# Redesigning a minibinder against a Lachnospiraceae HMA domain

The target is an HMA domain-containing protein from Lachnospiraceae.

Target sequence: MVSDSGDITFHKGDKLHIVIDGMMCGMCESHIKDAIRKAVPEAKDVTASHESGEAGFTMAEEENREVLIGKLHAAIDPLGYRIIGDIGVKH

Starting minibinder: NPLSPEERRLYSMIADMAAHVRSRRDLRRFVRHVKRMERNNPRARRVFAEALREIFRLMGMDEREGLRFFRRN

The predicted pose of the binder on its target:
């Protein structure tokens, strides 16, 4: 059931996983990483792969789930990329 | 008017992606991506128009060919 991974808070140390459509090359990876750092300035271990279509980072501070998801959309969507499905914690 | 900081950032990103366009398939993906950017940034329309004009020219298309390609994709 998705609701257990739907905790209303992302916690310090959570490794977030983002599936993204539209990354075509290495420069697209840089665009996504920069957007993540803009949205979450204290994000750690920021990654993006155009080969897998996945991006991720580690939470340095706790934050409300919906607020964080909104910030990620606000930074990524204007760049023409599309976040697919739910953003969640990878174990 | 000179480009705003936001417009310059968007243009730089588009230029980065354009540099990797090698094929007609790449061009199609690029055009579709720019359309999504335009939808999400209506106030920056001139940046997208300029970028599309330039890539079509570099791919050997005249204005009519470029417009047709844009409409089709």
């Amino acid at each position: 059931m998705v609701s257990d991974s739907g905790d209303i808070t992302f916690h310090k140390g959570d490794k977030l996983h983002i599936v993204i459509d539209g990354m075509m090359c290495g420069m697209c990876e840089s665009h996504i990483k920069d957007a993540i750092r803009k949205a979450v300035p204290e994000a750690k271990d920021v990654t993006a792969s155009h080969e897998s279509g996945e991006a991720g980072f580690t939470m340095a501070e706790e934050e409300n789930r919906e607020v964080l998801i909104g910030k990620l959309h606000a930074a990524i969507d204007p760049l023409g990329y599309r976040i697919i499905g739910d953003i969640g914690v990878k174990h | 008017n000179p480009l705003s900081p936001e417009e310059r950032r968007l243009y730089s990103m588009i230029a980065d992606m354009a540099a990797h366009v090698r094929s007609r398939r790449d061009l199609r993906r690029f055009v579709r991506h720019v359309k999504r950017m335009e939808r999400n940034n209506p106030r920056a329309r001139r940046v997208f128009a300029e970028a599309l004009r330039e890539i079509f020219r570099l791919m050997g298309m005249d204005e009519r060919e470029g417009l047709r390609f844009f409409r089709r994709n």

All structures and effects on binding described here come from computational prediction, not from laboratory measurement.

## Polar contacts on helices 1 and 2

Round 1 makes two substitutions in the binder's helix 2, H33E and N40T. H33 hydrogen-bonds to the backbone of target L79 and lies against G80 and Y81, while N40 hydrogen-bonds to the backbone of target D77. Set against the starting design, the variant is predicted to be a far weaker binder. It has no reliable placement on the target. Losing backbone hydrogen bonds is a plausible cause, but the effects of the two substitutions cannot be separated.

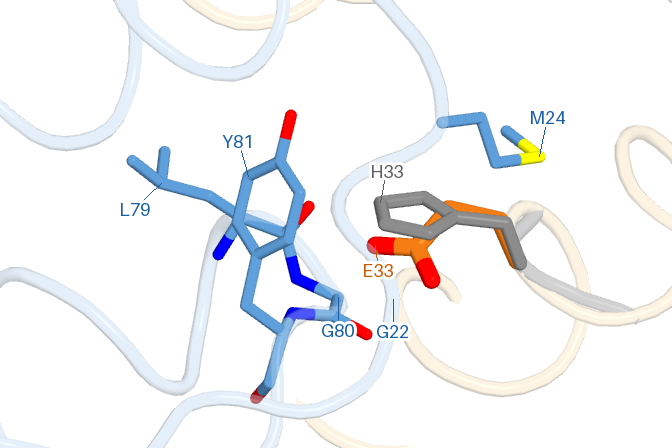
H33E, with the variant overlaid on the earlier design's pose, shows the old side chain in gray, the new one in orange and target G22, M24, L79, G80 and Y81 in blue. These views use one predicted model apiece and draw its polar contacts as dashes; a bond that most other predictions lack is treated as absent in the text.

Round 2 combines D16H and R29G. Binder D16, in helix 1, touches target M27 and hydrogen-bonds to H31, and binder R29, in helix 2, rests on target M24. The predicted call for this pair is worse, and the complex is too uncertain to read contacts from. Histidine may not reproduce the aspartate's hydrogen bond, while glycine removes a side chain and tends to loosen a helix. Either could be responsible.

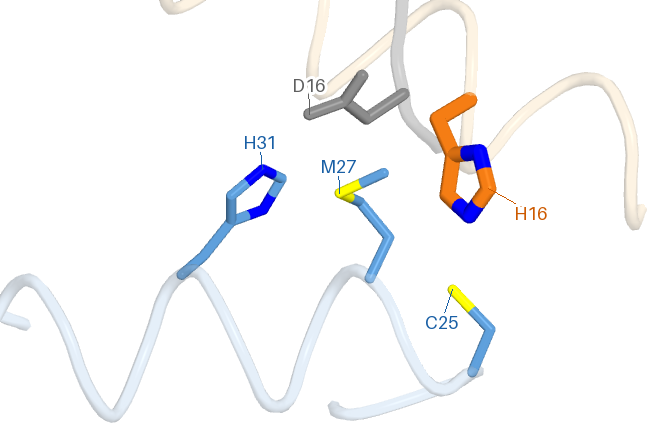
D16H is shown with target C25, M27 and H31.

## Nonpolar side chains at and away from the interface

Round 3 tries M61L, in a binder loop that has no consistent contact with the target. When it is introduced into the current lead, still the starting design, predicted binding is essentially unchanged. L61 also stays clear of the target, as befits a conservative swap outside the interface. The lead keeps M61.

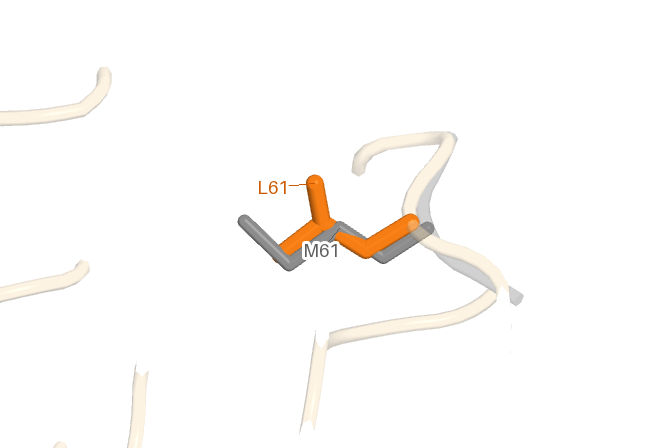
M61L is shown with no target residue near enough to be drawn.

Round 4 makes M17S in helix 1, where the binder's methionine sits against target C28. On assessment, the variant is expected to underperform the current lead by a wide margin. No dependable bound arrangement emerges. Serine is short and polar, so it probably leaves empty a space that methionine fills with nonpolar surface.

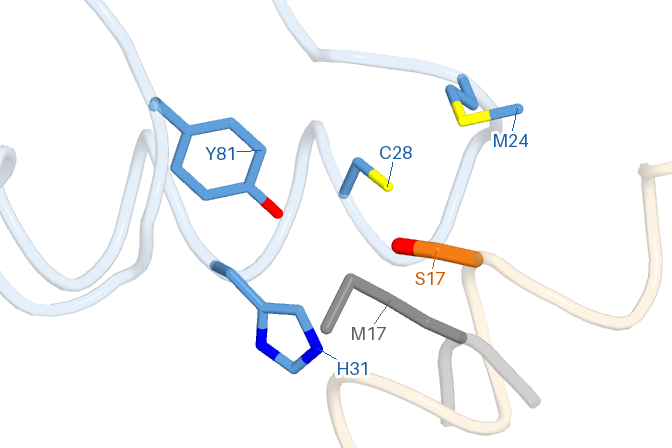
M17S is shown with target M24, C28, H31 and Y81.

Round 5 pairs L10P with F30K. Binder L10, in helix 1, has no lasting target contact, and F30, in helix 2, only grazes target M24. Compared with the current lead, this variant is a much weaker binder in the prediction, and its position on the target is unresolved. The old contacts explain little. Proline disrupts helices and lysine puts a charge in place of a nonpolar ring, so either may disturb the binder's own fold.

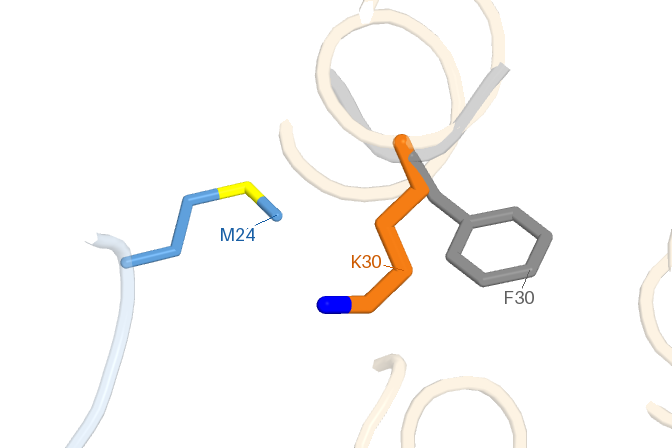
F30K is shown near target M24, with the variant overlaid on the earlier design's pose.

Round 6 tests F30Y alone, changing the binder ring that brushes target M24. The computed verdict is no real difference. Y30 makes the same marginal contact, which suggests that the added hydroxyl is tolerated but finds nothing useful to do. It is not carried forward.

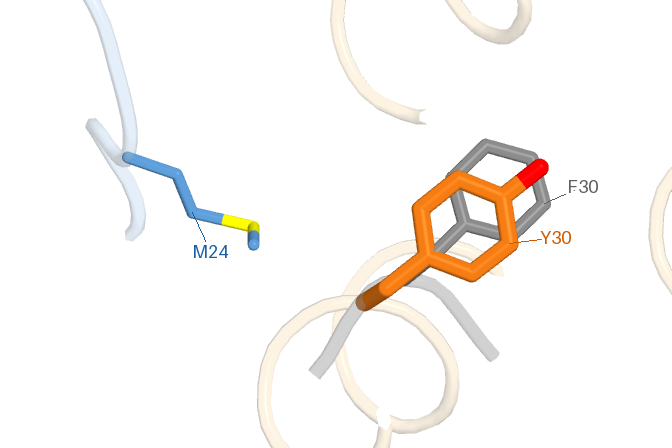
F30Y is shown with target M24.

Round 7 combines M13L and F30L. Binder M13, in helix 1, lies against target H31 and L79, while F30 skims target M24. With both leucines in place, modelled binding improves, and this variant becomes the current lead.

L13 and L30 keep the contacts of the residues they replace. Elsewhere, binder D16 now also leans on target H31, and binder M37 reaches target G80. Leucine is less flexible than methionine and smaller than phenylalanine, so the helices may settle more snugly onto the target, though this round cannot divide the credit.

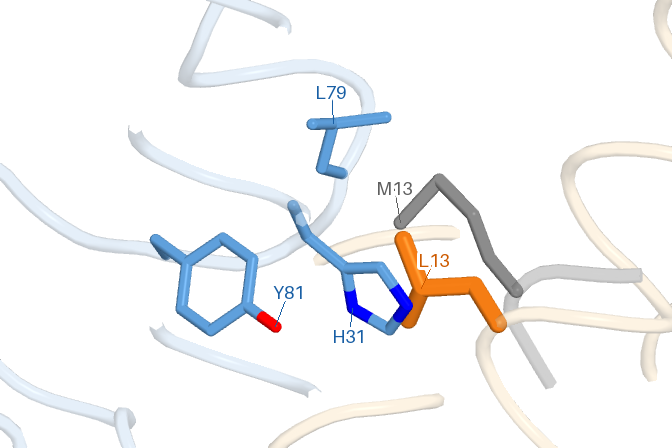
M13L is shown with target H31, L79 and Y81.

## The binder's histidines at positions 33 and 20

Round 8 makes H33T. In the current lead, binder H33 nestles against target G22, G80 and Y81 and hydrogen-bonds to the backbone of L79. The variant is predicted to fall far short of the lead, with no trustworthy bound structure. Threonine is probably too short to cover these residues or reach the backbone, and its branched shape is less suited to a helix.

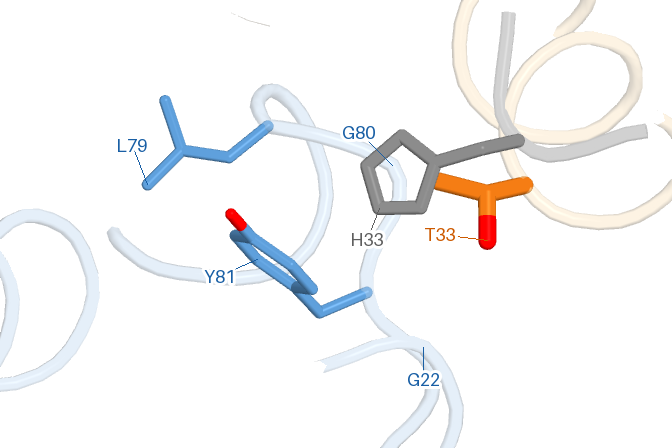
H33T is shown with target G22, L79, G80 and Y81.

Round 9 tries H33Y, putting a different ring where the binder's histidine meets target G22, L79, G80 and Y81. Set against the current lead, it is computed to be a far weaker binder. Again the complex cannot be modelled with confidence. Aromatic character alone seems insufficient: tyrosine is longer and carries its hydrogen-bonding group at the tip, probably in the wrong place for the L79 backbone.

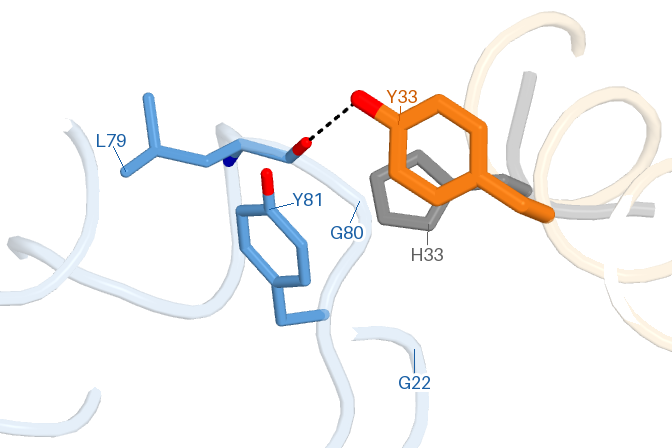
H33Y is shown with target G22, L79, G80 and Y81.

Round 10 makes H20A in helix 1, where the binder's histidine touches target C25. Here the predicted call is better, and A20 joins L13 and L30 in the current lead. Alanine retains the contact with C25, so the ring is not needed for it. No new contact explains the gain. Alanine's strong preference for helices may help, as may having less polar bulk beside the cysteine.

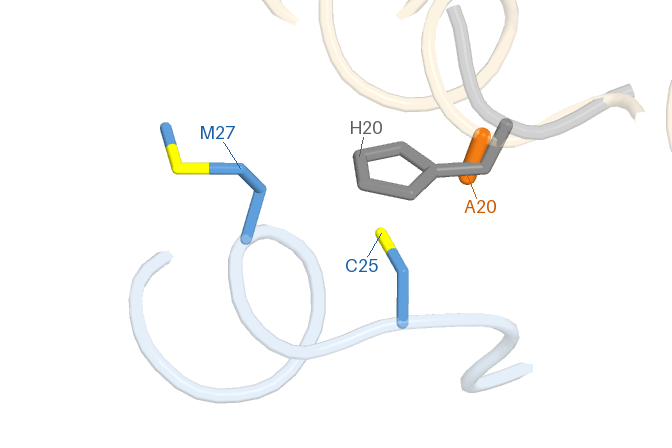
H20A is shown with target C25 and M27.

## Around target M24, H31 and Y81

Round 11 applies L30F, restoring the original residue where the binder's leucine just reaches target M24. Introducing it into the current lead weakens predicted binding, so L30 stays. F30 makes the same faint contact, leaving the difference unexplained at the interface. Leucine may simply fit better within the binder. Because this substitution stands alone, it suggests that F30L contributed in round 7, while the worth of M13L by itself remains unknown.

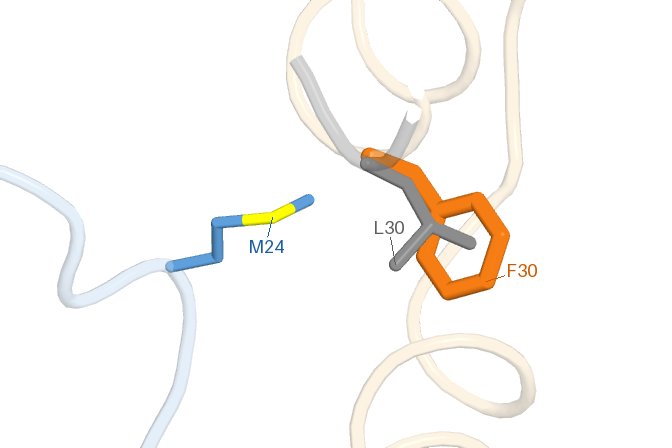
L30F is shown with target M24.

Round 12 makes D16K. Binder D16 lies against target M27 and H31 and hydrogen-bonds to the latter. The assessment predicts that this variant performs far below the current lead, and it yields no convincing complex. Lysine reverses the charge, adds length and cannot accept a hydrogen bond. Together with the D16H pair in round 2, this suggests that target H31 prefers a short, acidic partner.

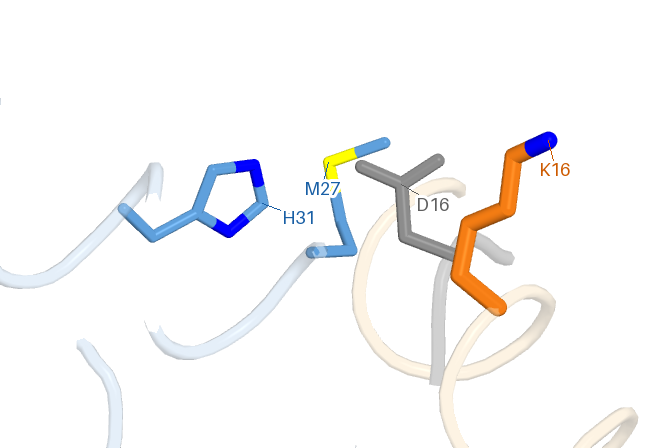
D16K is shown with target M27 and H31.

Round 13 tests H33M, replacing the binder ring that contacts target G22, G80 and Y81 and bonds to the L79 backbone. Relative to the current lead, the variant is expected to bind more weakly.

M33 touches target G22, M24 and Y81, but loses G80 and the hydrogen bond. Binder M17 trades target C28 for Y81, binder R36 gains a salt bridge with target D21, and binder N41 no longer rests against target P78. A flexible methionine can apparently fill part of the site, which may be why it costs less than threonine or tyrosine. None of the replacements seems to match histidine's combination of shape and hydrogen bonding, and H33 stays.

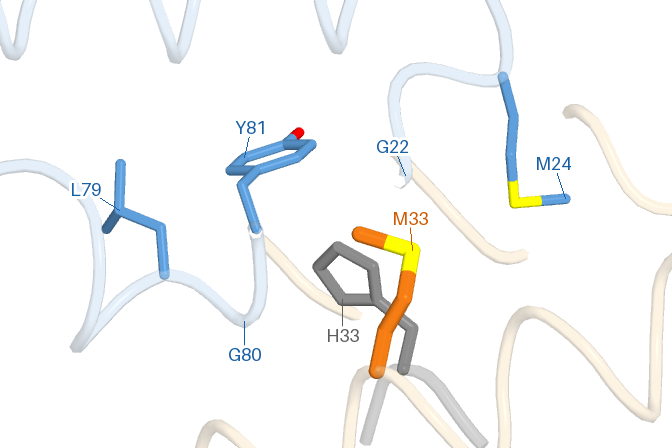
H33M is shown with target G22, M24, L79, G80 and Y81.

## Helix 2 against target D77, P78 and L79

Round 14 makes M37Y, where the binder's methionine lies on target L79. The computed call is far worse. Y37 still touches L79, but helix 1 engages the target differently. Binder L13 loses target L79 and picks up M27 and C28, binder M17 gains target M24, and binder D16 loses both its hydrogen bond and its close fit with target H31. The bulky, rigid ring probably forces the binder to shift, and the new contacts do not appear to repay the lost ones.

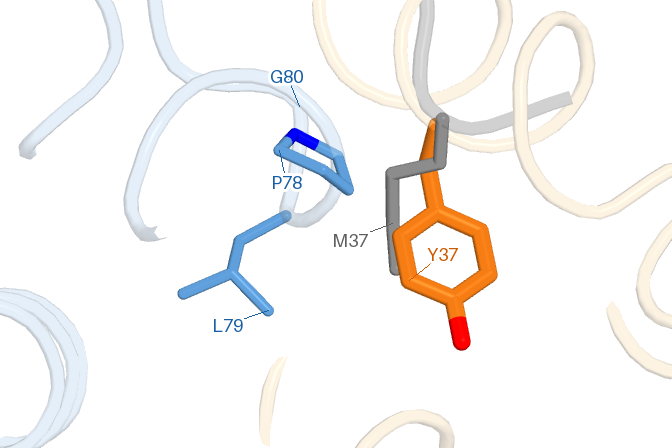
M37Y is shown with target P78, L79 and G80.

Round 15 combines L30K and N41K. Binder L30 lightly touches target M24, while N41, in the loop after helix 2, sits against target P78 and hydrogen-bonds to its backbone. Adding both lysines to the current lead sharply weakens predicted binding and leaves the binder's placement uncertain. K41 may fail to keep the backbone bond, and K30 again charges a nonpolar position, as in round 5. Neither is tested alone, so the cause stays open.

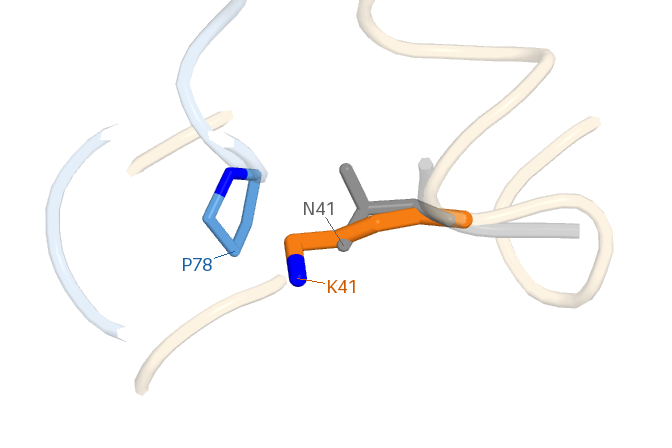
N41K is shown near target P78, with the variant overlaid on the earlier design's pose.

Round 16 makes N40H in helix 2. Binder N40 touches target D77 and hydrogen-bonds to its backbone. The variant is predicted to outperform the current lead by a large margin and takes its place.

H40 gives up the hydrogen bond and lies against both D77 and P78. Binder N41 loses its close fit against P78 but keeps its backbone bond. The flat imidazole probably covers this stretch better than asparagine does, since rings often sit well against proline. The threonine in round 1 offers no such ring, though its own effect cannot be separated from that of H33E.

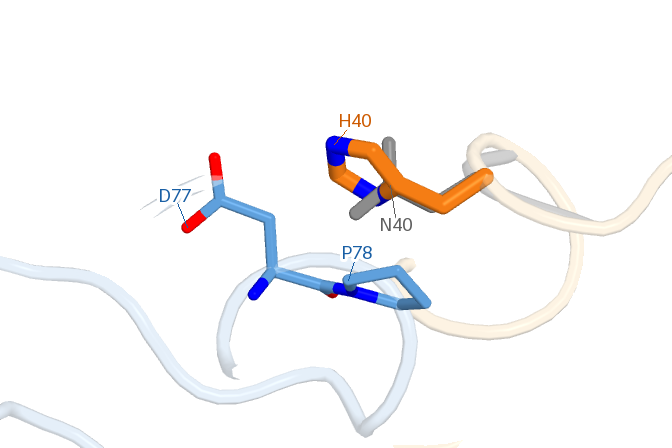
N40H is shown with target D77 and P78.

## The interface as a whole

The best design overall carries M13L, H20A, F30L and N40H. It is predicted to bind far better than the starting design, and its interface is modelled with confidence.

Final minibinder: NPLSPEERRLYSLIADMAAAVRSRRDLRRLVRHVKRMERHNPRARRVFAEALREIFRLMGMDEREGLRFFRRN

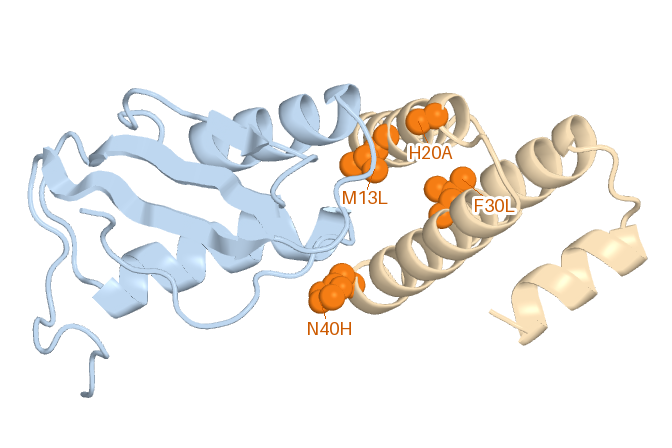
The whole final complex is shown with the target in pale blue, the binder in pale orange and the side chains that differ from the start as orange spheres.

On the binder's helix 1, the predictions favor leucine at 13 against target H31 and L79, although it is only tested alongside F30L. They also favor aspartate at 16 to hydrogen-bond with target H31, a long nonpolar methionine at 17 against C28, and a small alanine at 20 beside C25.

On helix 2, they favor histidine at 33, fitted against target G22, G80 and Y81 and bonded to the L79 backbone. Position 37 suits a flexible methionine on L79, position 40 a histidine across D77 and P78, and position 30 a leucine over phenylalanine. Binder R36 and N41 add hydrogen bonds to the target backbone at G80 and P78, and binder R29 covers M24, but none of these is tested alone.

The predictions argue against threonine, tyrosine or methionine at 33, lysine at 16, serine at 17 and tyrosine at 37. With less certainty, because they appear only in pairs, they also discourage P10, H16, G29, K30, E33, T40 and K41 in the binder. Overall, they favor side chains sized to fit the target's surface while preserving the hydrogen bonds to its H31 and the backbone of L79.